Engineer: The target is a helix-turn-helix domain-containing protein from Shewanella, possibly just one domain of it: MSNITFPIALWEGFEAVHTEQNQQTLIIHLKPIDNGHCACGKPAKAVHDTSLRSVSERTILAFQVQLRLPVRRILCPDCGIVREHISWLKPYARQTTLLIEHVEALLKLLPIKHISQLLGLHWHTIKTIDKRRLAREVTEPDWSRVKRLVMDEFALFK

The starting nanobody, numbered sequentially rather than by an antibody scheme: QVQLQESGGGLVQAGESLRLSCAASGGISGVYPMGWFRQAPGKEREFVASILWSSGTTYAMDFVKGRFTISRDNSKNTLYLQMNSLKPEDTAVYYCAALKFVPRGRGFTLEIYWGQGTQVTVSS

Structure prediction before any mutation:
């Protein structure tokens, strides 16, 4: 039987320390491997504080996946007390970057209700992801220069 | 590294029982679920039941709940599926699977191991 591996290491900066299961949900407990890094790139001198967070990850086989991890503020030598940079998790997000990207790709093909059923995410979460994607993809015109032309309503900030 | 070998399939009449076994060889260290999937002809592979090896916590899908029981024998690294009150719609190839997290760099990769499958045929 063939083995399937993911080609990119998951959850950079953390190690999996144990797993629990509640029904069809895997709960994977993560522990940081070091004091972390600031978004500026500098390694942290110290950890200022820590809180525990649950974050949704992409499904694995038949399992929904929840990550339990410390989210930390750190002392950066250049920036002071800041939120630790986590390359796979945006600040305050309750879903990993990979899950968000997966939902965004599916939104190009499927209605929200279908994605909600497929991924086990609430439709409101998917709607929020879609709104943020659309806001990012619209190019905002420079209205300070529009005085010489009729507004390009057909671009509608696309 | 992890190898899975199923056994115990066969032909039975509706209402009868079978017990499937899945012998695991190689490293089973670390916490990950093992479980059973099945695939009927022309259908997608579907999840049946799982067990979390470290705690013994089990889960079974509603369509088999009360009829199928998953269990383990830690001394033999063997997973079992007791299938009672079998129905013709349970006819499928049953696969054992294991999910292993492997350290890589500053994170993990995920490996999924499958057995070859064992045929279960339930005649009416």
């Amino acid at each position: 039987m063939s083995n399937i591996t993911f080609p990119i290491a998951l959850w950079e900066g953390f190690e999996a320390v144990h797993t629990e299961q509640n029904q069809q949900t895997l709960i994977i407990h993560l522990k940081p491997i070091d004091n972390g890094h600031c978004a500026c790139g500098k390694p942290a001198k110290a950890v200022h504080d820590t809180s525990l967070r649950s974050v949704s990850e992409r499904t694995i086989l038949a399992f929904q996946v929840q990550l339990r991890l410390p989210v930390r503020r750190i002392l950066c030598p250049d920036c002071g007390i800041v939120r630790e940079h986590i390359s796979w998790l945006k600040p305050y997000a309750r879903q990993t970057t990979l899950l968000i990207e997966h939902v965004e790709a599916l939104l190009k093909l499927l209605p929200i209700k279908h994605i909600s059923q497929l991924l086990g995410l609430h439709w409101h979460t998917i709607k929020t992801i879609d709104k943020r994607r659309l806001a990012r993809e619209v190019t905002e015109p420079d209205w300070s220069r529009v005085k010489r032309l009729v507004m390009d309503e057909f671009a509608l900030f696309k | 590294q992890v190898q899975l070998q199923e056994s115990g399939g066969g032909l039975v009449q509706a209402g009868e029982s079978l017990r499937l076994s899945c012998a695991a060889s190689g490293g089973i260290s670390g916490v990950y679920p093992m479980g059973w999937f099945r695939q009927a002809p022309g259908k997608e592979r579907e999840f049946v039941a799982s067990i979390l090896w470290s705690s013994g916590t089990t889960y079974a899908m509603d369509f088999v709940k009360g009829r199928f029981t998953i269990s383990r024998d830690n001394s033999k690294n063997t997973l079992y599926l007791q299938m009672n009150s079998l129905k013709p719609e349970d006819t499928a190839v049953y696969y054992c699977a294991a999910l292993k997290f492997v350290p890589r760099g500053r994170g993990f990769t995920l490996e999924i191991y499958w057995g070859q499958g064992t045929q279960v045929t339930v005649s009416s």

Analyst: Every structure and outcome here is a computational prediction, and none comes from an assay.

Engineer: What happens with Arg106→Leu in the binder's CDR3?

Analyst: Arg106 forms salt bridges with the target's Glu12 and Asp34, hydrogen-bonds backbone to backbone with Gly13, and rests against Ile33. The variant underperforms badly in silico, with no reliable binding pose. Leucine cannot pair with those acidic residues, which probably matters.

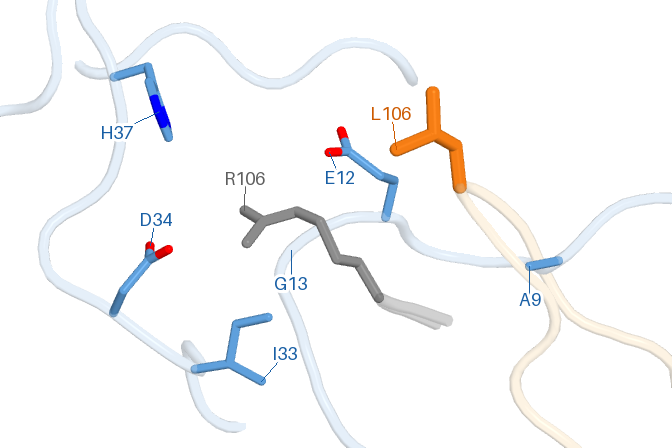
Arg106→Leu overlaid on the earlier pose near Glu12 and Asp34, with the old side chain gray, the new one orange and target residues blue. Only one of the repeated predictions is pictured each time, with dashes for its possible hydrogen bonds; a bond that most other predictions lack is treated as absent in the text.

Engineer: And Leu52→Thr in CDR2?

Analyst: Leu52 lies against the target's Thr19, Glu20 and Gln21. This variant falls far short in silico and cannot be placed with confidence. The shorter, more polar threonine may cover that strand poorly.

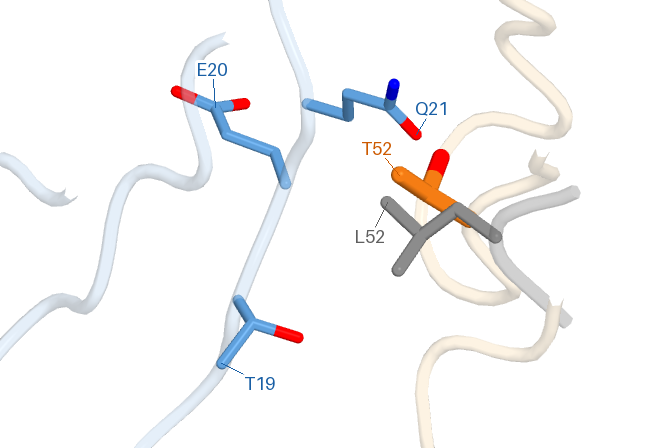
Leu52→Thr beside the target's Thr19, Glu20 and Gln21.

Engineer: How about Pro33→Ile in CDR1 with Ser50→Leu in CDR2?

Analyst: Pro33 touches the target's Leu26 and Phe63, while Ser50 touches Phe63 and hydrogen-bonds to Gln21. The pair heavily underperforms in silico, leaving the pose uncertain. Crowding around Phe63 or loss of the serine hydroxyl could be responsible, but the swaps cannot be judged separately.

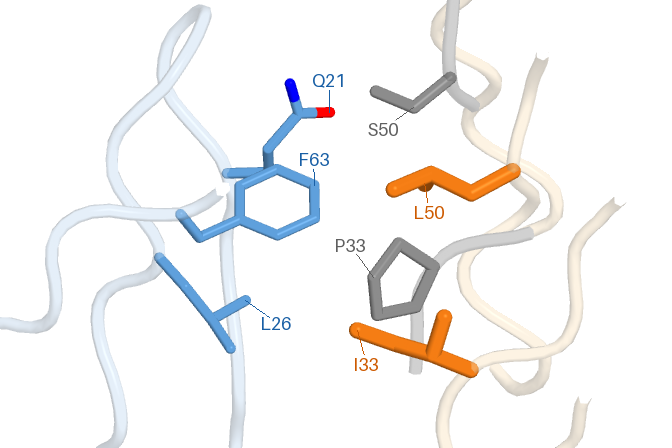
Pro33→Ile and Ser50→Leu near the target's Gln21, Leu26 and Phe63.

Engineer: What does Gly107→Pro do in CDR3?

Analyst: Gly107 only grazes the target's Ala9, Leu10, Trp11 and Phe14. In silico, the variant underperforms by a wide margin, and no dependable pose emerges. Such light contacts explain little, but proline may prevent a backbone shape that glycine allows.

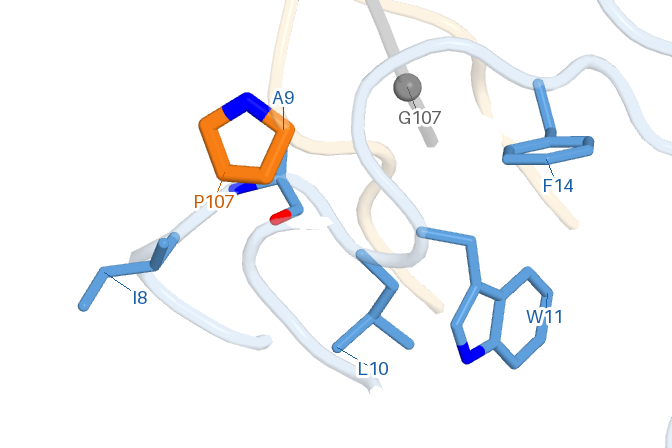
Gly107→Pro overlaid on the earlier pose near the target's Ala9, Leu10 and Trp11.

Engineer: What about Pro33→Gln with Thr109→Ser?

Analyst: Pro33 sits against the target's Leu26 and Phe63, and Thr109 in CDR3 brushes Phe6 and Ala9. The variant underperforms severely in silico, without a trustworthy pose. Polar glutamine may suit that hydrophobic patch poorly, though the serine could also contribute.

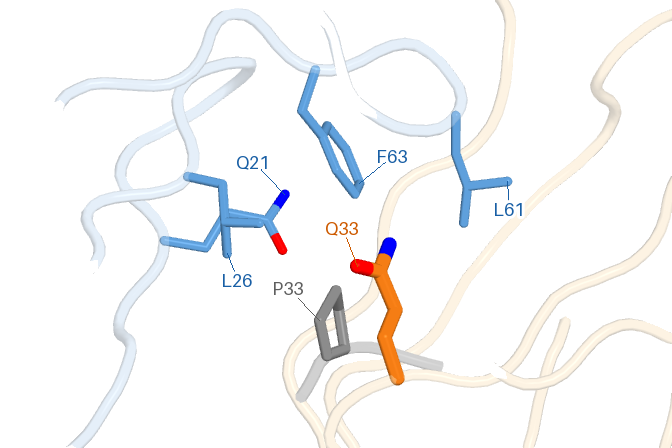
Pro33→Gln near the target's Leu26 and Phe63.

Engineer: How does Arg106→Tyr fare?

Analyst: It replaces the arginine paired with the target's Glu12 and Asp34. The result is steep underperformance in silico and an unresolved pose. Tyrosine offers bulk and a hydroxyl but, like leucine, lacks the positive charge this spot seems to need.

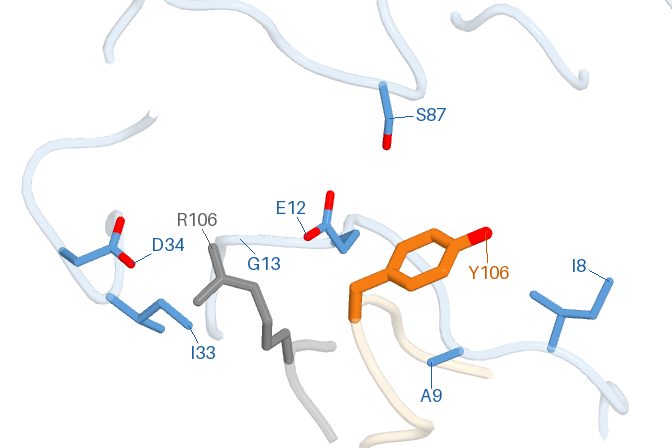
Arg106→Tyr overlaid on the earlier pose near the target's Glu12, Ile33 and Asp34.

Engineer: And Tyr59→Phe in CDR2?

Analyst: Tyr59 leans on the target's Gln23 and Gln24. The variant roughly ties in silico, so the starting sequence remains the working design. Phenylalanine keeps the same contacts, suggesting that the hydroxyl adds little.

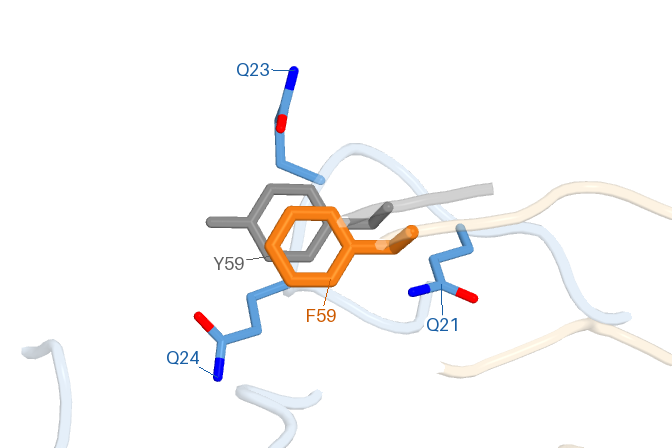
Tyr59→Phe beside the target's Gln23 and Gln24.

Engineer: What comes of Leu99→Ile with Phe101→Met, both in CDR3?

Analyst: Leu99 contacts the target's Ile60, and Phe101 contacts Trp11 and Ile28. Together the swaps outperform the start in silico, and both enter the working design. Ile99 now meets the target's Leu61 and Phe63, and Met101 meets Ala16.

Nearby, the binder's Arg104 gains contact with Leu10, and Phe108 settles against Trp11, moving its backbone hydrogen bond there from Leu10. The binder's Leu110 loses its backbone bond to Phe6, and Tyr95 leaves Met1. The loop may fit the hydrophobic surface better overall, but neither swap can take the credit alone.

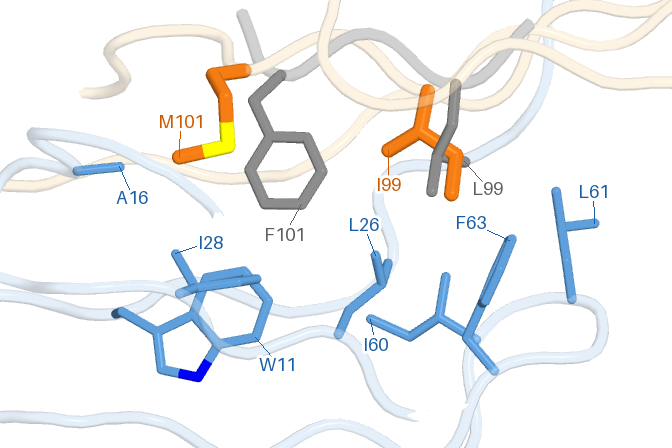
Leu99→Ile and Phe101→Met among the target's Trp11, Ala16, Ile60, Leu61 and Phe63.

Engineer: From there, what about Met101→Phe with Thr109→Ser?

Analyst: Met101 touches the target's Ala16, and Thr109 now hydrogen-bonds to the backbone of Ala9. Against the working design, this variant greatly underperforms in silico. Phe101 reaches the target's Trp11, Ile28 and Ile60, while Ser109 touches Pro7 and lacks the Ala9 bond.

The binder gains backbone bonds to Leu10 and Ile4, but its framework residues Phe47 and Met61 lose Gln24, and Arg104 loses Leu10. With gains and losses mixed, the contacts don't explain so large a drop.

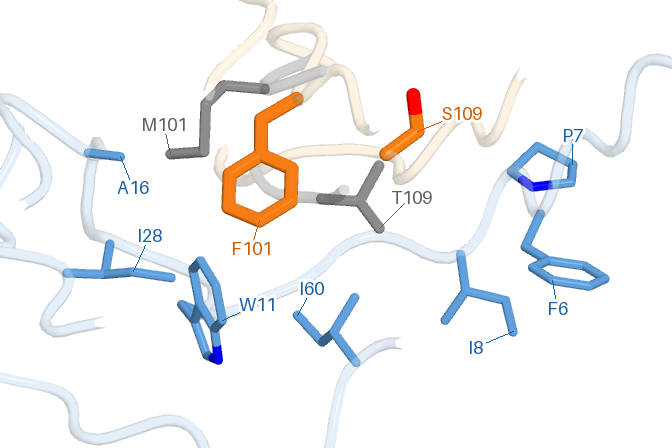
Met101→Phe and Thr109→Ser near the target's Pro7, Trp11, Ala16 and Ile28.

Engineer: What does Ser50→Trp give?

Analyst: Ser50 hydrogen-bonds to the target's Gln21 and sits against Phe63. Tryptophan there underperforms drastically in silico, with no credible pose. As may be true of leucine earlier, it is probably too bulky for a space that suits a small polar side chain.

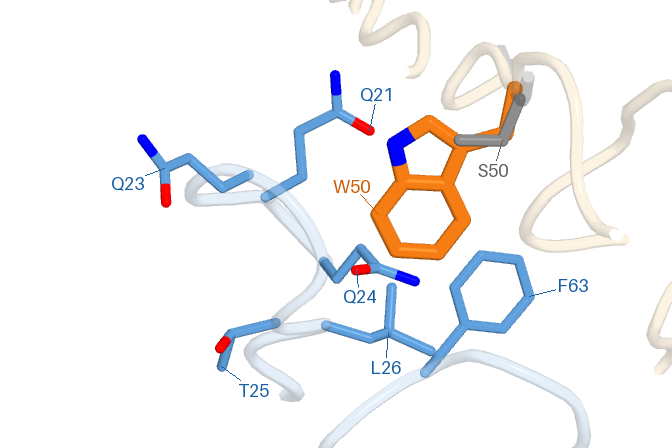
Ser50→Trp near the target's Gln21, Leu26 and Phe63.

Engineer: How about Tyr59→Asp with Phe108→Tyr?

Analyst: Tyr59 covers the target's Gln23 and Gln24. Phe108, in CDR3, touches Trp11, Phe14, Glu15, Ala16 and Leu30, with a backbone bond to Trp11. In silico, the combination lands far below the working design.

Asp59 keeps only Gln23. Tyr108 touches Glu15 and Ala16 and hydrogen-bonds to the backbones of Leu10 and Ala16. The binder's Arg104, Thr109 and Leu110 lose their links to Leu10, Ala9 and Trp11, respectively. Reduced packing at either site could be the cause.

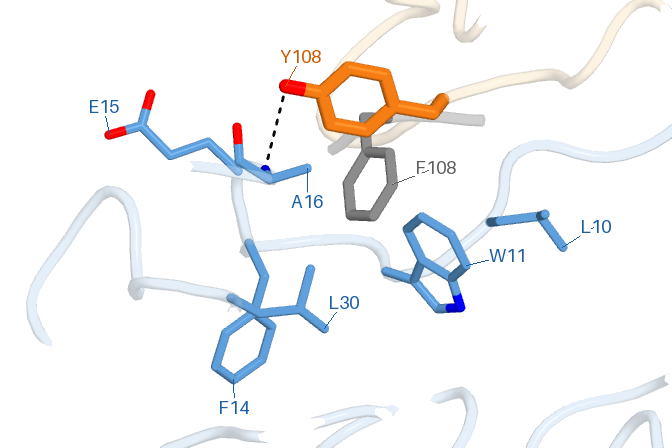
Phe108→Tyr near the target's Leu10, Trp11, Glu15 and Ala16.

Engineer: And Ile112→Thr in CDR3?

Analyst: Ile112 nestles against the target's Ile8 and Leu61. The variant underperforms sharply in silico, and its placement is unreliable. Threonine keeps the branching but is smaller and polar, probably a poor match for those greasy neighbors.

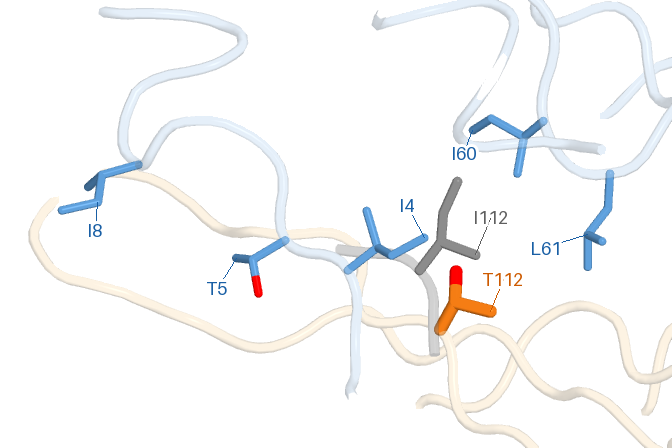
Ile112→Thr near the target's Ile4, Ile8 and Leu61.

Engineer: What about Ile112→Leu?

Analyst: This swaps the same isoleucine, next to the target's Ile8 and Leu61, for its isomer. It also underperforms by a long way in silico, with no convincing pose. Hydrophobicity alone therefore seems insufficient, and the site may need isoleucine's shape as well.

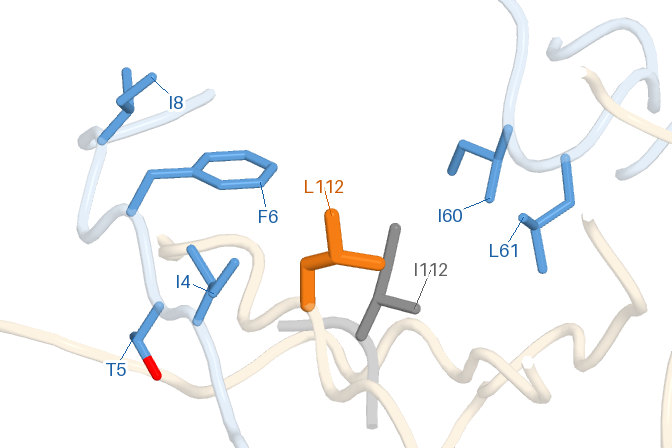
Ile112→Leu near the target's Phe6, Ile8 and Leu61.

Engineer: How does Phe108→Met do?

Analyst: Phe108 spans the target's Trp11, Phe14, Glu15, Ala16 and Leu30. Methionine outperforms it in silico and joins the working design. Met108 touches Trp11, Glu15 and Ala16, and its backbone bond shifts from Trp11 to Leu10.

The binder's Met101 trades Ala16 for Trp11, while Met61 loses Gln24 and Arg104 loses Leu10. The contacts offer no clear explanation, though a flexible nonpolar chain may fit around Trp11 more easily than a ring.

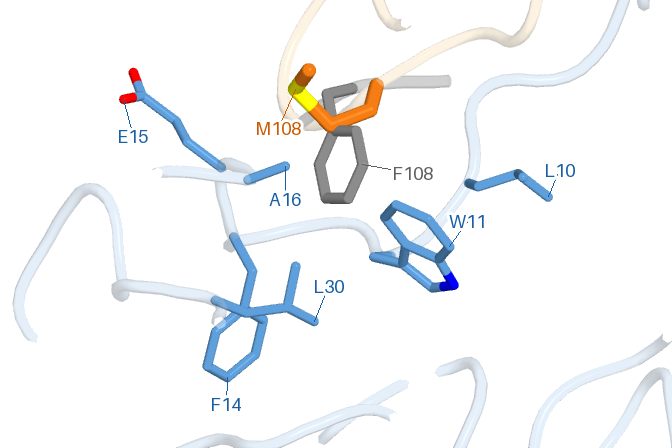
Phe108→Met near the target's Leu10, Trp11, Glu15 and Ala16.

Engineer: What happens with Arg106→Tyr plus Leu110→Trp?

Analyst: Arg106 still pairs with the target's Glu12 and Asp34. Leu110, also in CDR3, touches Phe6 and Ile60 and has its backbone bond to Phe6 again. The variant substantially underperforms the working design in silico and finds no reliable pose. Tyr106 alone had a similar effect on the start, so this says little about tryptophan.

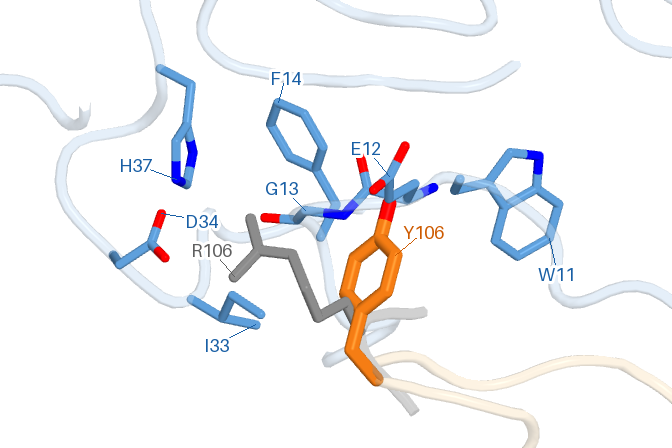
Arg106→Tyr overlaid on the earlier pose near the target's Glu12, Gly13 and Asp34.

Engineer: And Arg106→Glu with Gly107→Asp?

Analyst: Arg106 holds those salt bridges, while Gly107 skims the target's Leu10, Trp11, Glu12 and Phe14. The pair underperforms markedly in silico, with its position left in doubt. Negative charges near the target's Glu12 and Asp34 would be expected to repel, and losing glycine may also strain the loop.

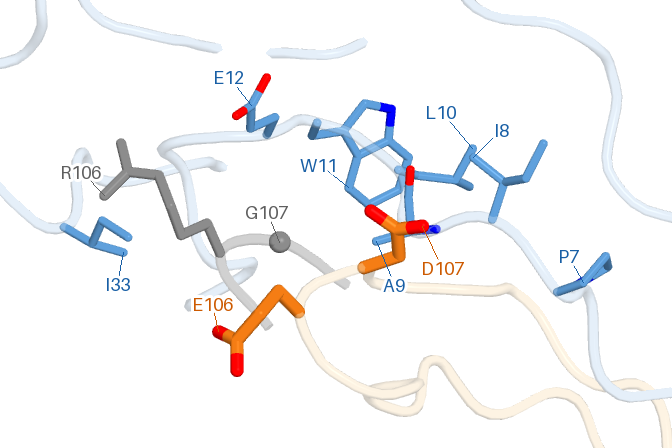
Arg106→Glu and Gly107→Asp overlaid on the earlier pose near the target's Leu10, Trp11 and Glu12.

Engineer: Which design comes out best overall?

Analyst: The one carrying Leu99→Ile, Phe101→Met and Phe108→Met. It far outperforms the start in silico, and its interface is predicted with confidence.

Its sequence is: QVQLQESGGGLVQAGESLRLSCAASGGISGVYPMGWFRQAPGKEREFVASILWSSGTTYAMDFVKGRFTISRDNSKNTLYLQMNSLKPEDTAVYYCAAIKMVPRGRGMTLEIYWGQGTQVTVSS

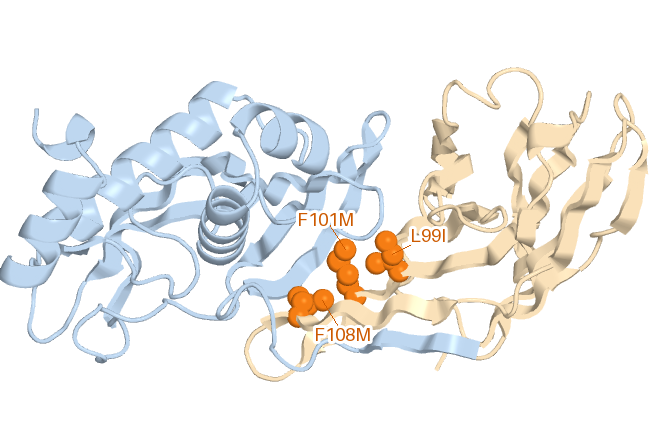
The final complex, with the target pale blue, the binder pale orange and the side chains that differ from the start as orange spheres.

Engineer: So what does this target want from a binder?

Analyst: The predictions favor a CDR3 that runs along the target's N-terminal stretch, with backbone bonds from binder positions 106, 108, 110 and 112 to Gly13, Leu10, Phe6 and Ile4. They favor arginine at 106, facing the target's Glu12 and Asp34, followed by flexible Gly107.

The preferred packing is nonpolar and sensitive to shape. The binder's Met101 and Met108 flank Trp11, Ile99 meets Ile60, Leu61 and Phe63, and Ile112 meets Phe6 and Leu61. Ile99 and Met101 are supported only as a pair. Framework residues Phe37 and Phe47 help cover the target's Leu61 to Phe63.

In CDR2, the predictions favor small, polar Ser50 beside the target's Gln21, leucine at 52, and either tyrosine or phenylalanine at 59. The binder's Pro33 and Thr109 are worth keeping, although they are only ever swapped alongside other residues. The changes to avoid are removing the positive charge at 106, proline at 107, bulk at 50, threonine at 52, and even a close substitute for isoleucine at 112.